The target is a TF-B3 domain-containing protein from Erythranthe guttata.

Target sequence: MQRAAELLARLEQEYNLPSFVKCMLPSNVSQGFWLHLPKKFCTVNLPNEDTPVVLVDELGREHTTSYLLGRNGLSAGWRAFSMKHKLLKGDLLIFLLTEPCKFKVIHFF

Starting minibinder: SLAELRRELYRAMREDRYREVKRLAARIVRESERLARTASPEDREEIYREASRAYRRLAIYVEAYKARRARQ

Folding the sequences together gives this model.
Amino acid sequence: MQRAAELLARLEQEYNLPSFVKCMLPSNVSQGFWLHLPKKFCTVNLPNEDTPVVLVDELGREHTTSYLLGRNGLSAGWRAFSMKHKLLKGDLLIFLLTEPCKFKVIHFF
Amino acid sequence: SLAELRRELYRAMREDRYREVKRLAARIVRESERLARTASPEDREEIYREASRAYRRLAIYVEAYKARRARQ
């Protein structure tokens, strides 16, 4: 217990992946099913073109979505992910970029 | 302030207060976006950098918490 801050820093080093958090809005999970991603994150970490993006859930299941550069967001495939995981307004999702165009998604409900 | 929210978040993690961690994380997301809208470019970079650091620690905490719950 003597170096809790040091332990957290070591764990952070192991998880030093580009990341962001989204708080679910009605437009993400019940109306329209569109997920905007942070623009700066996309500019730095995603291809400068429309491209498939894979979301890996906590059970290791892969969900392919369509990233649309012009909108900085996920469209096709996001609805299926949202419904499969029964996402609700107010839920938090942690996105960790583990591989090019592949995110591990942690659901914090 | 964001710095205070982050300190409270890290304390809640150390004390394993899951619901409090979620509440504080949601506040950090909202406050980071609010402050970044009117911040200078330099301040915006700092806001996002510190938020990203917090989000990585949050991921570690949440996974560890769920792993402990799964073993019970």

All structures and changes in binding described here are computational predictions, not laboratory measurements.

## Position 22

What does Lys22→Arg do, where the binder's lysine rests against target Phe108 and Phe109? It is predicted to be tolerated. Arginine keeps those contacts and adds hydrogen bonds to the target backbone at Gly90 and Phe109, without evident benefit. The starting design remains the running best.

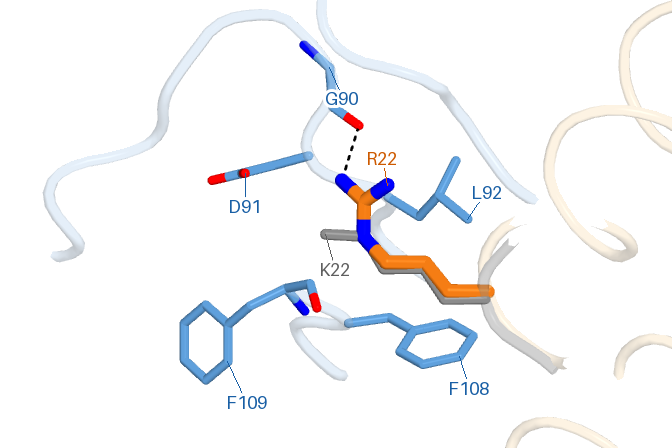
Lys22→Arg near target Gly90, Phe108 and Phe109, with the old side chain gray, the new one orange and target residues blue. Each close-up shows one of several predicted models, with close polar atoms joined by dashes; the text follows the consensus of the predictions, so the two can differ.

## Position 63

Binder Glu63 forms a salt bridge with target Lys104 and touches Ile106, so how does Glu63→Gln fare? This too is predicted to be tolerated, and is not kept. Glutamine still touches Ile106. The bridge seems dispensable, though a new one between binder Lys22 and target Asp91 may compensate.

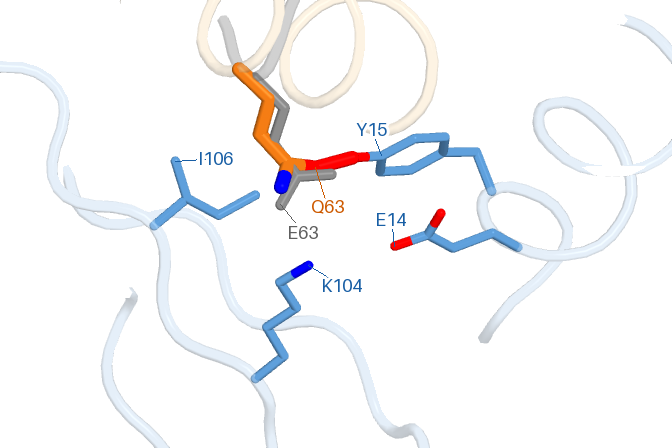
Glu63→Gln beside target Lys104 and Ile106.

## Position 55

Can Tyr55→Arg replace the binder ring lying against target Phe20 and Val21? The substitution is predicted to be damaging. The variant cannot be placed reliably, perhaps because a flexible, charged chain suits this nonpolar patch poorly.

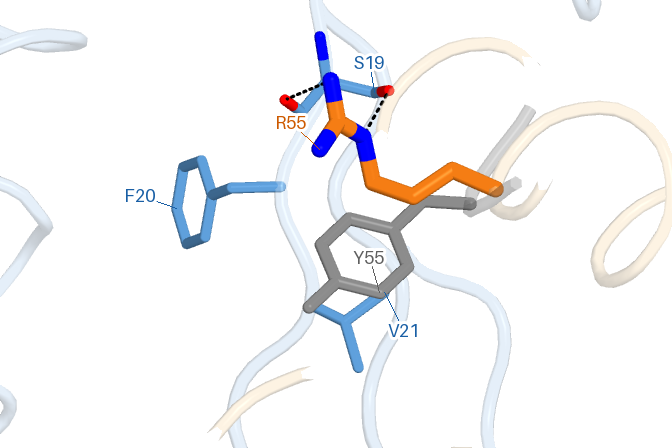
Tyr55→Arg with target Ser19, Phe20 and Val21.

## Position 66

What about Lys66→Met, at a binder lysine that pairs with target Glu58 and hydrogen-bonds to the His107 backbone? It is predicted to be damaging, and the binding arrangement becomes uncertain. Methionine is similar in length but can make neither interaction, which probably explains the loss.

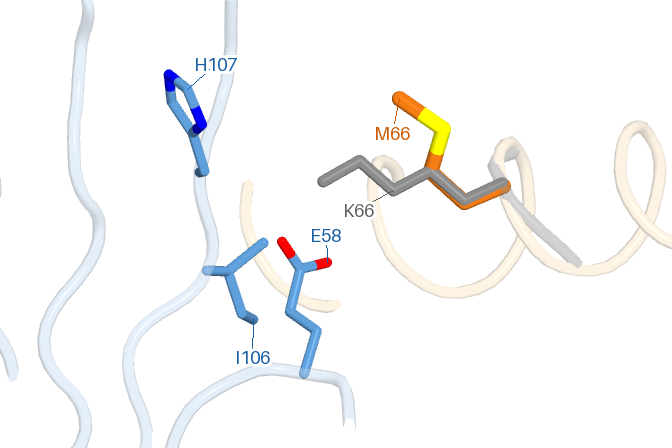
Lys66→Met, overlaid on the earlier pose, near target Glu58 and His107.

## Positions 57 and 58

How do Arg57→Met and Leu58→Tyr fare together? Binder Arg57 has no steady partner, while Leu58 touches target Ile94 and Phe108. The pair is predicted to be severely damaging, and no dependable complex emerges. Tyrosine may be too bulky here, though neither substitution is tested alone.

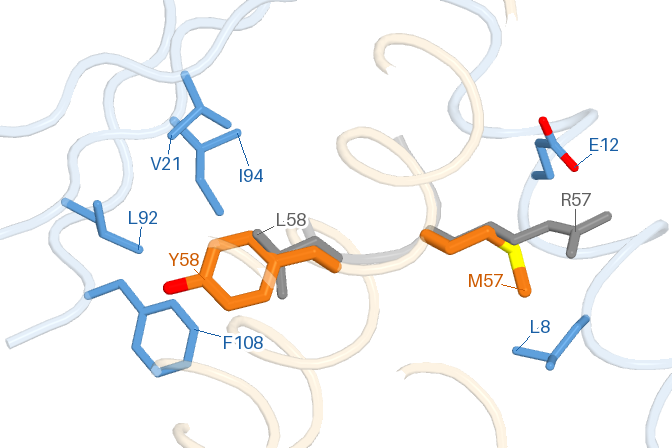
Arg57→Met and Leu58→Tyr, overlaid on the earlier pose, near target Ile94 and Phe108.

## Positions 55, 60 and 66

What follows from combining Tyr55→Lys, Ile60→Val and Lys66→Glu? The original residues meet target Phe20 and Val21, Leu11 and Tyr15, and Glu58 and His107, respectively. The combination is predicted to be very damaging, leaving the binder's placement unclear. Losing the ring and facing target Glu58 with another negative charge could both contribute.

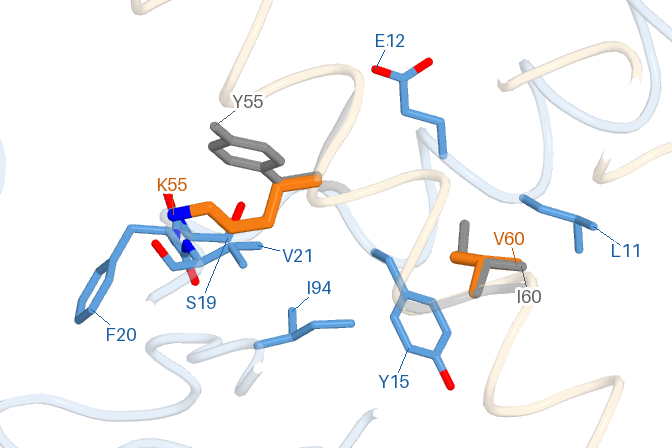
Tyr55→Lys and Ile60→Val, overlaid on the earlier pose, with target Leu11, Tyr15, Phe20 and Val21.

## Positions 18 and 63

Binder Tyr18 leans on target Phe108, and Glu63 on Lys104 and Ile106; what do Tyr18→Phe and Glu63→Gln change? They are predicted to be tolerated, and are not adopted. The Phe108 and Ile106 contacts survive, suggesting that neither the hydroxyl nor the charge is essential.

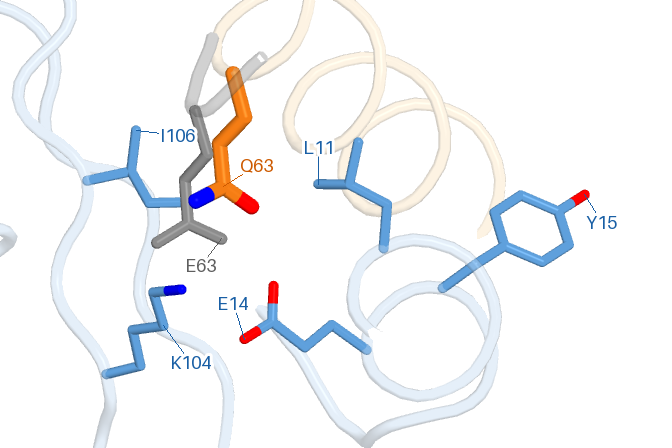
Glu63→Gln in this variant, near target Tyr15, Lys104 and Ile106.

## Positions 62 and 63

What happens with Val62→Glu and Glu63→Asp, where the binder's valine touches target Ile106 and Phe108 and its glutamate pairs with Lys104? The variant is predicted to be highly damaging and has no convincing fit. Since position 63 accepts glutamine, the likelier cause is a charge pressed against nonpolar residues at position 62.

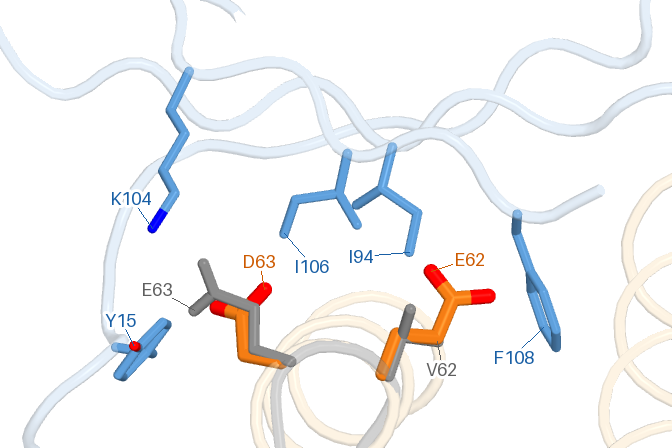
Val62→Glu and Glu63→Asp, overlaid on the earlier pose, by target Lys104, Ile106 and Phe108.

## Position 48

Binder Tyr48 lies against target Lys40, so what comes of Tyr48→Met? It is predicted to be advantageous, and the variant becomes the running best. Methionine finds no steady partner, binder Glu45 loses its salt bridge to Lys40, and binder Ala59 gains target Tyr15. These contacts do not readily explain the improvement.

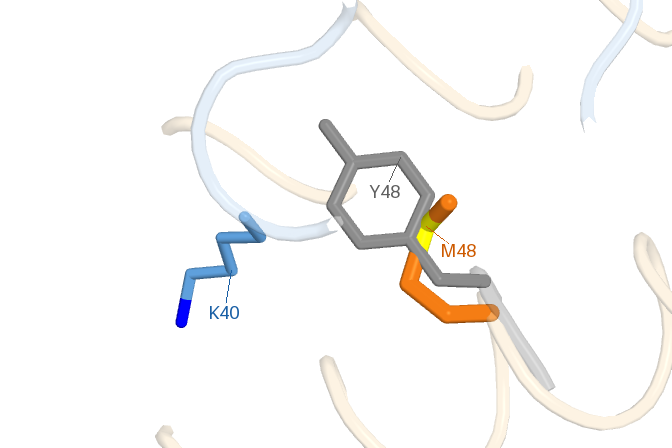
Tyr48→Met beside target Lys40.

## Positions 18 and 60

How do Tyr18→Arg and Ile60→Val affect the running best? Binder Tyr18 touches target Phe108 and hydrogen-bonds to the Phe109 backbone, while Ile60 meets Glu12 and Tyr15. The pair is predicted to be strongly advantageous, and both are carried forward. Arginine preserves the tyrosine's contacts, and valine adds target Leu11. The smaller side chain may seat more snugly against the target helix, but the credit cannot be divided.

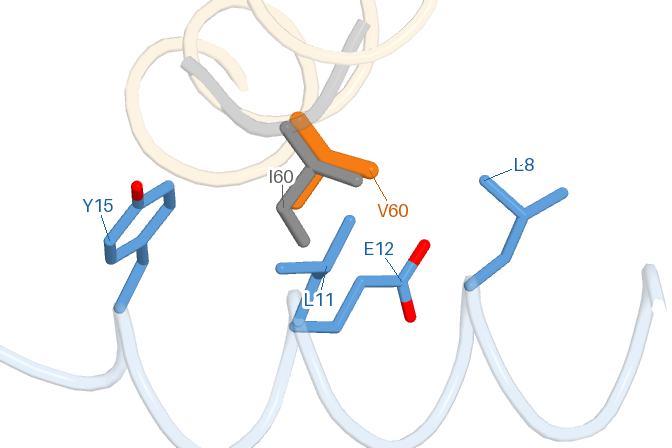
Ile60→Val among target Leu8, Leu11, Glu12 and Tyr15.

## Positions 29, 52 and 63

What do Val29→Ala, Ser52→Thr and Glu63→Phe do together? Binder Val29 touches target Val21, Ser52 grazes Ser19, and Glu63 now lies against Tyr15 and Ile106, near the like-charged Glu58. The variant is predicted to be advantageous and takes over as the running best. Alanine keeps its contact, threonine brushes target Leu17 and Ser19, and phenylalanine reaches Leu7 and Leu11. Trading repulsion for nonpolar contact is a plausible reason, though no substitution is isolated.

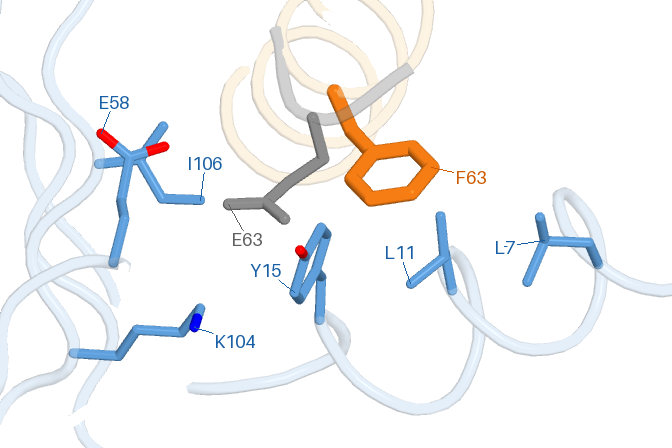
Glu63→Phe with target Leu7, Leu11, Glu58 and Ile106.

## Position 59

Binder Ala59 sits against target Tyr15; what is the effect of Ala59→Met? It is predicted to be severely damaging. Methionine reaches target Ile94 and Leu96, but binder Tyr55 loses Ser19 and Arg56 loses Glu12. The extra bulk probably displaces the binder helix.

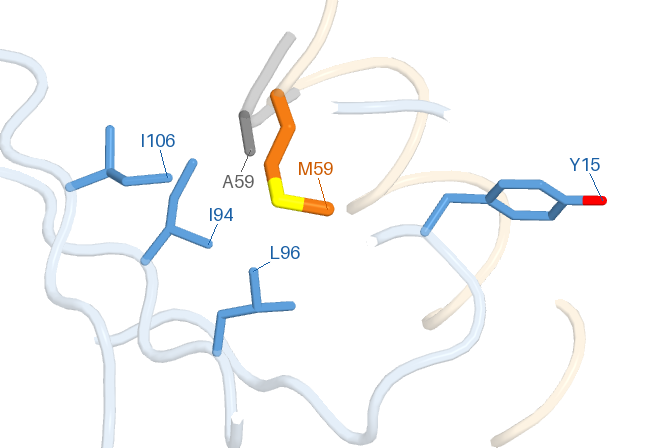
Ala59→Met near target Tyr15, Ile94 and Leu96.

## Positions 26 and 29

What about Ala26→Arg with Ala29→Gly, at binder alanines touching target Cys23 and Val21, respectively? Together they are predicted to be very damaging. Arginine still meets Cys23, glycine only skims Val21, and contacts shift elsewhere. Crowding by arginine or a helix loosened by glycine could be responsible.

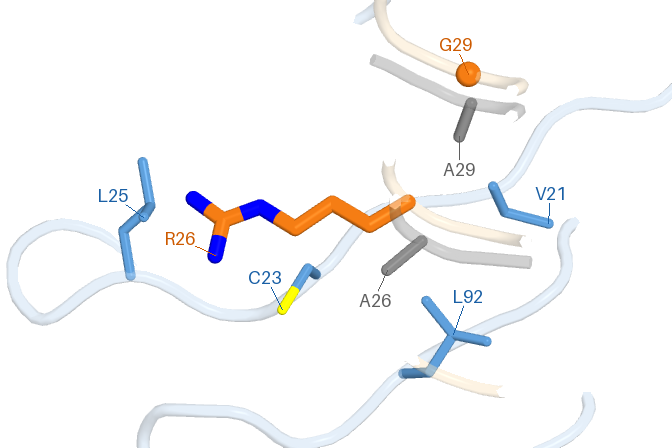
Ala26→Arg and Ala29→Gly facing target Val21 and Cys23.

## Positions 33, 59 and 63

How does the binder take Glu33→Pro, Ala59→Leu and Phe63→Tyr? The old residues touch target Pro38, Tyr15, and Leu7 and Leu11, respectively. The set is predicted to be damaging. Proline loses Pro38, leucine reaches Leu11, Glu14 and Leu96, and tyrosine hydrogen-bonds to Glu14 and Lys104. Bulk at position 59 or proline's disruption of the helix may outweigh the added contacts.

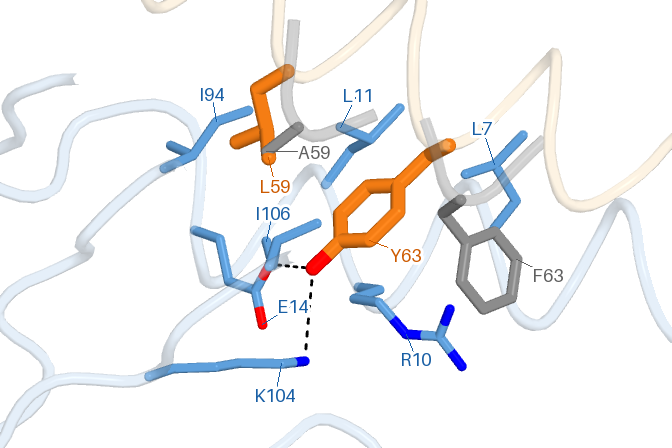
Phe63→Tyr and Ala59→Leu near target Leu7, Leu11, Glu14 and Lys104.

## Position 55 again

What does Tyr55→Phe do, removing just the hydroxyl from a binder ring that touches target Ser19, Phe20 and Val21? It is predicted to be highly damaging. Phenylalanine keeps Phe20 and Val21 but loses Ser19, and binder Val60 leaves target Glu12 and Tyr15. The hydroxyl may help position the helix, although no hydrogen bond is seen to account for this.

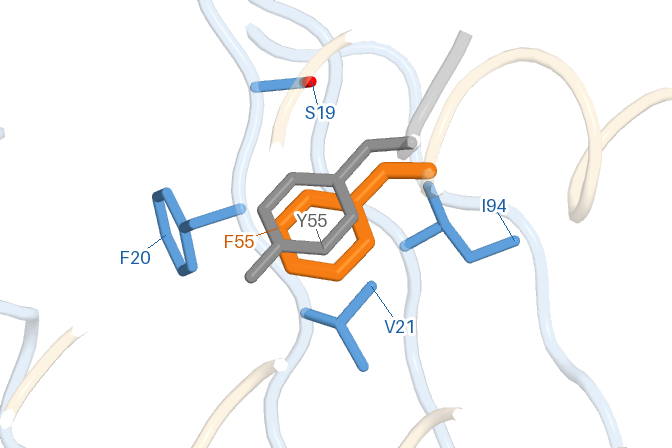
Tyr55→Phe against target Ser19, Phe20 and Val21.

## Position 56

Can Arg56→Lys stand in for a binder arginine that touches target Glu12, Tyr15 and Asn16 and hydrogen-bonds to the last? The exchange is predicted to be damaging. Lysine turns to target Leu11 and bonds to its backbone, while binder Ala59 and Val60 lose contacts. Arginine's reach and flat tip seem to matter beyond its charge.

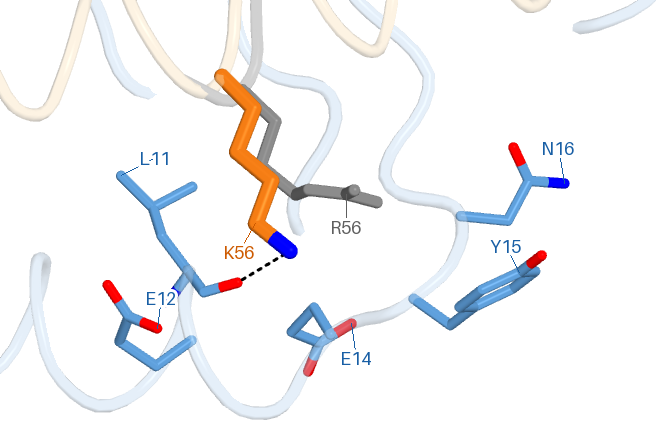
Arg56→Lys with target Leu11, Glu12, Tyr15 and Asn16.

## Positions 37 and 58

Binder Arg37 grazes target Lys40, and Leu58 rests on Ile94; how do Arg37→Asn and Leu58→Arg fare? They are predicted to be severely damaging, with no trustworthy placement of the binder. A large, charged residue on a nonpolar patch makes position 58 the likelier cause.

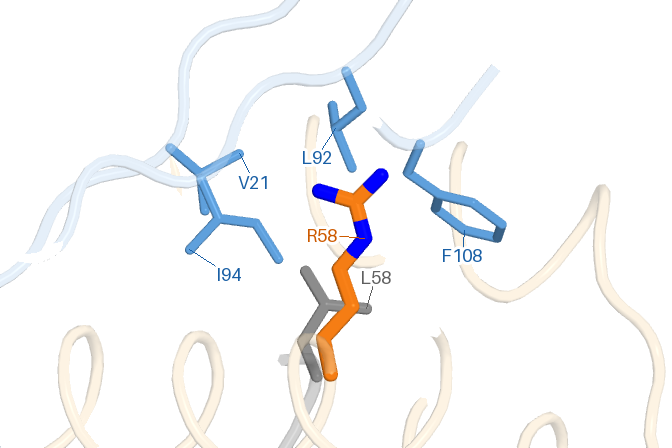
Leu58→Arg, overlaid on the earlier pose, near target Leu92, Ile94 and Phe108.

## Positions 58 and 66

What results from Leu58→Met and Lys66→Tyr, where the binder's leucine meets target Ile94 and its lysine holds Glu58 and the His107 backbone? The pair is predicted to be very damaging, and the complex is poorly defined. Tyrosine cannot form the salt bridge, which fits the earlier losses at position 66, though methionine may also contribute.

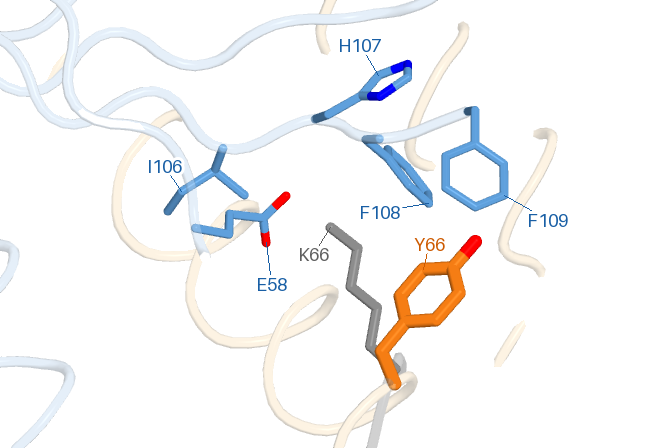
Lys66→Tyr, overlaid on the earlier pose, beside target Glu58 and His107.

## What the target wants

The best design overall carries Tyr18→Arg, Val29→Ala, Tyr48→Met, Ser52→Thr, Ile60→Val and Glu63→Phe. Its interface is modelled with confidence, and it is predicted to bind far better than the starting design.

Final sequence: SLAELRRELYRAMREDRRREVKRLAARIARESERLARTASPEDREEIMREATRAYRRLAVYVFAYKARRARQ

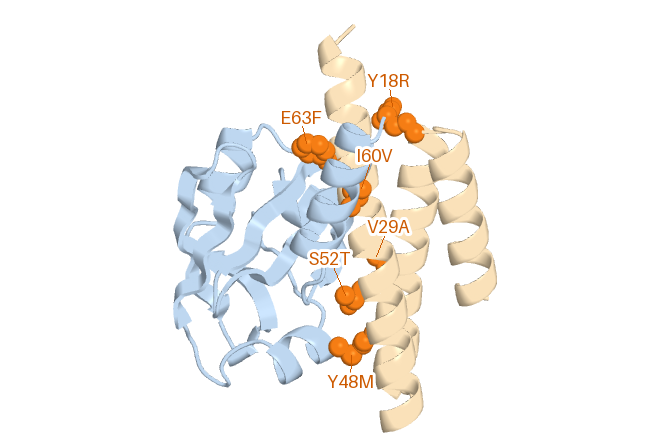
The final complex, with the target pale blue, the binder pale orange and side chains that differ from the start as orange spheres.

The predictions favor a closely fitted nonpolar center: binder Leu58 on target Ile94, Val62 on Ile106 and Phe108, and Val60 and Phe63 along the helix bearing Leu7 and Leu11. Alanine appears to suit binder positions 26, 29 and 59. Around these, they favor tyrosine specifically at 55, arginine at 56 reaching target Asn16, and lysine at 66 pairing with target Glu58. Binder positions 18 and 22 are more permissive, and methionine is preferred to tyrosine at 48.

They argue against charges at binder positions 58 and 62, extra bulk at 59, and replacing Tyr55, Arg56 or Lys66, although the evidence at 58 and 62 comes only from combined substitutions. Added contacts alone do not ensure better predicted binding.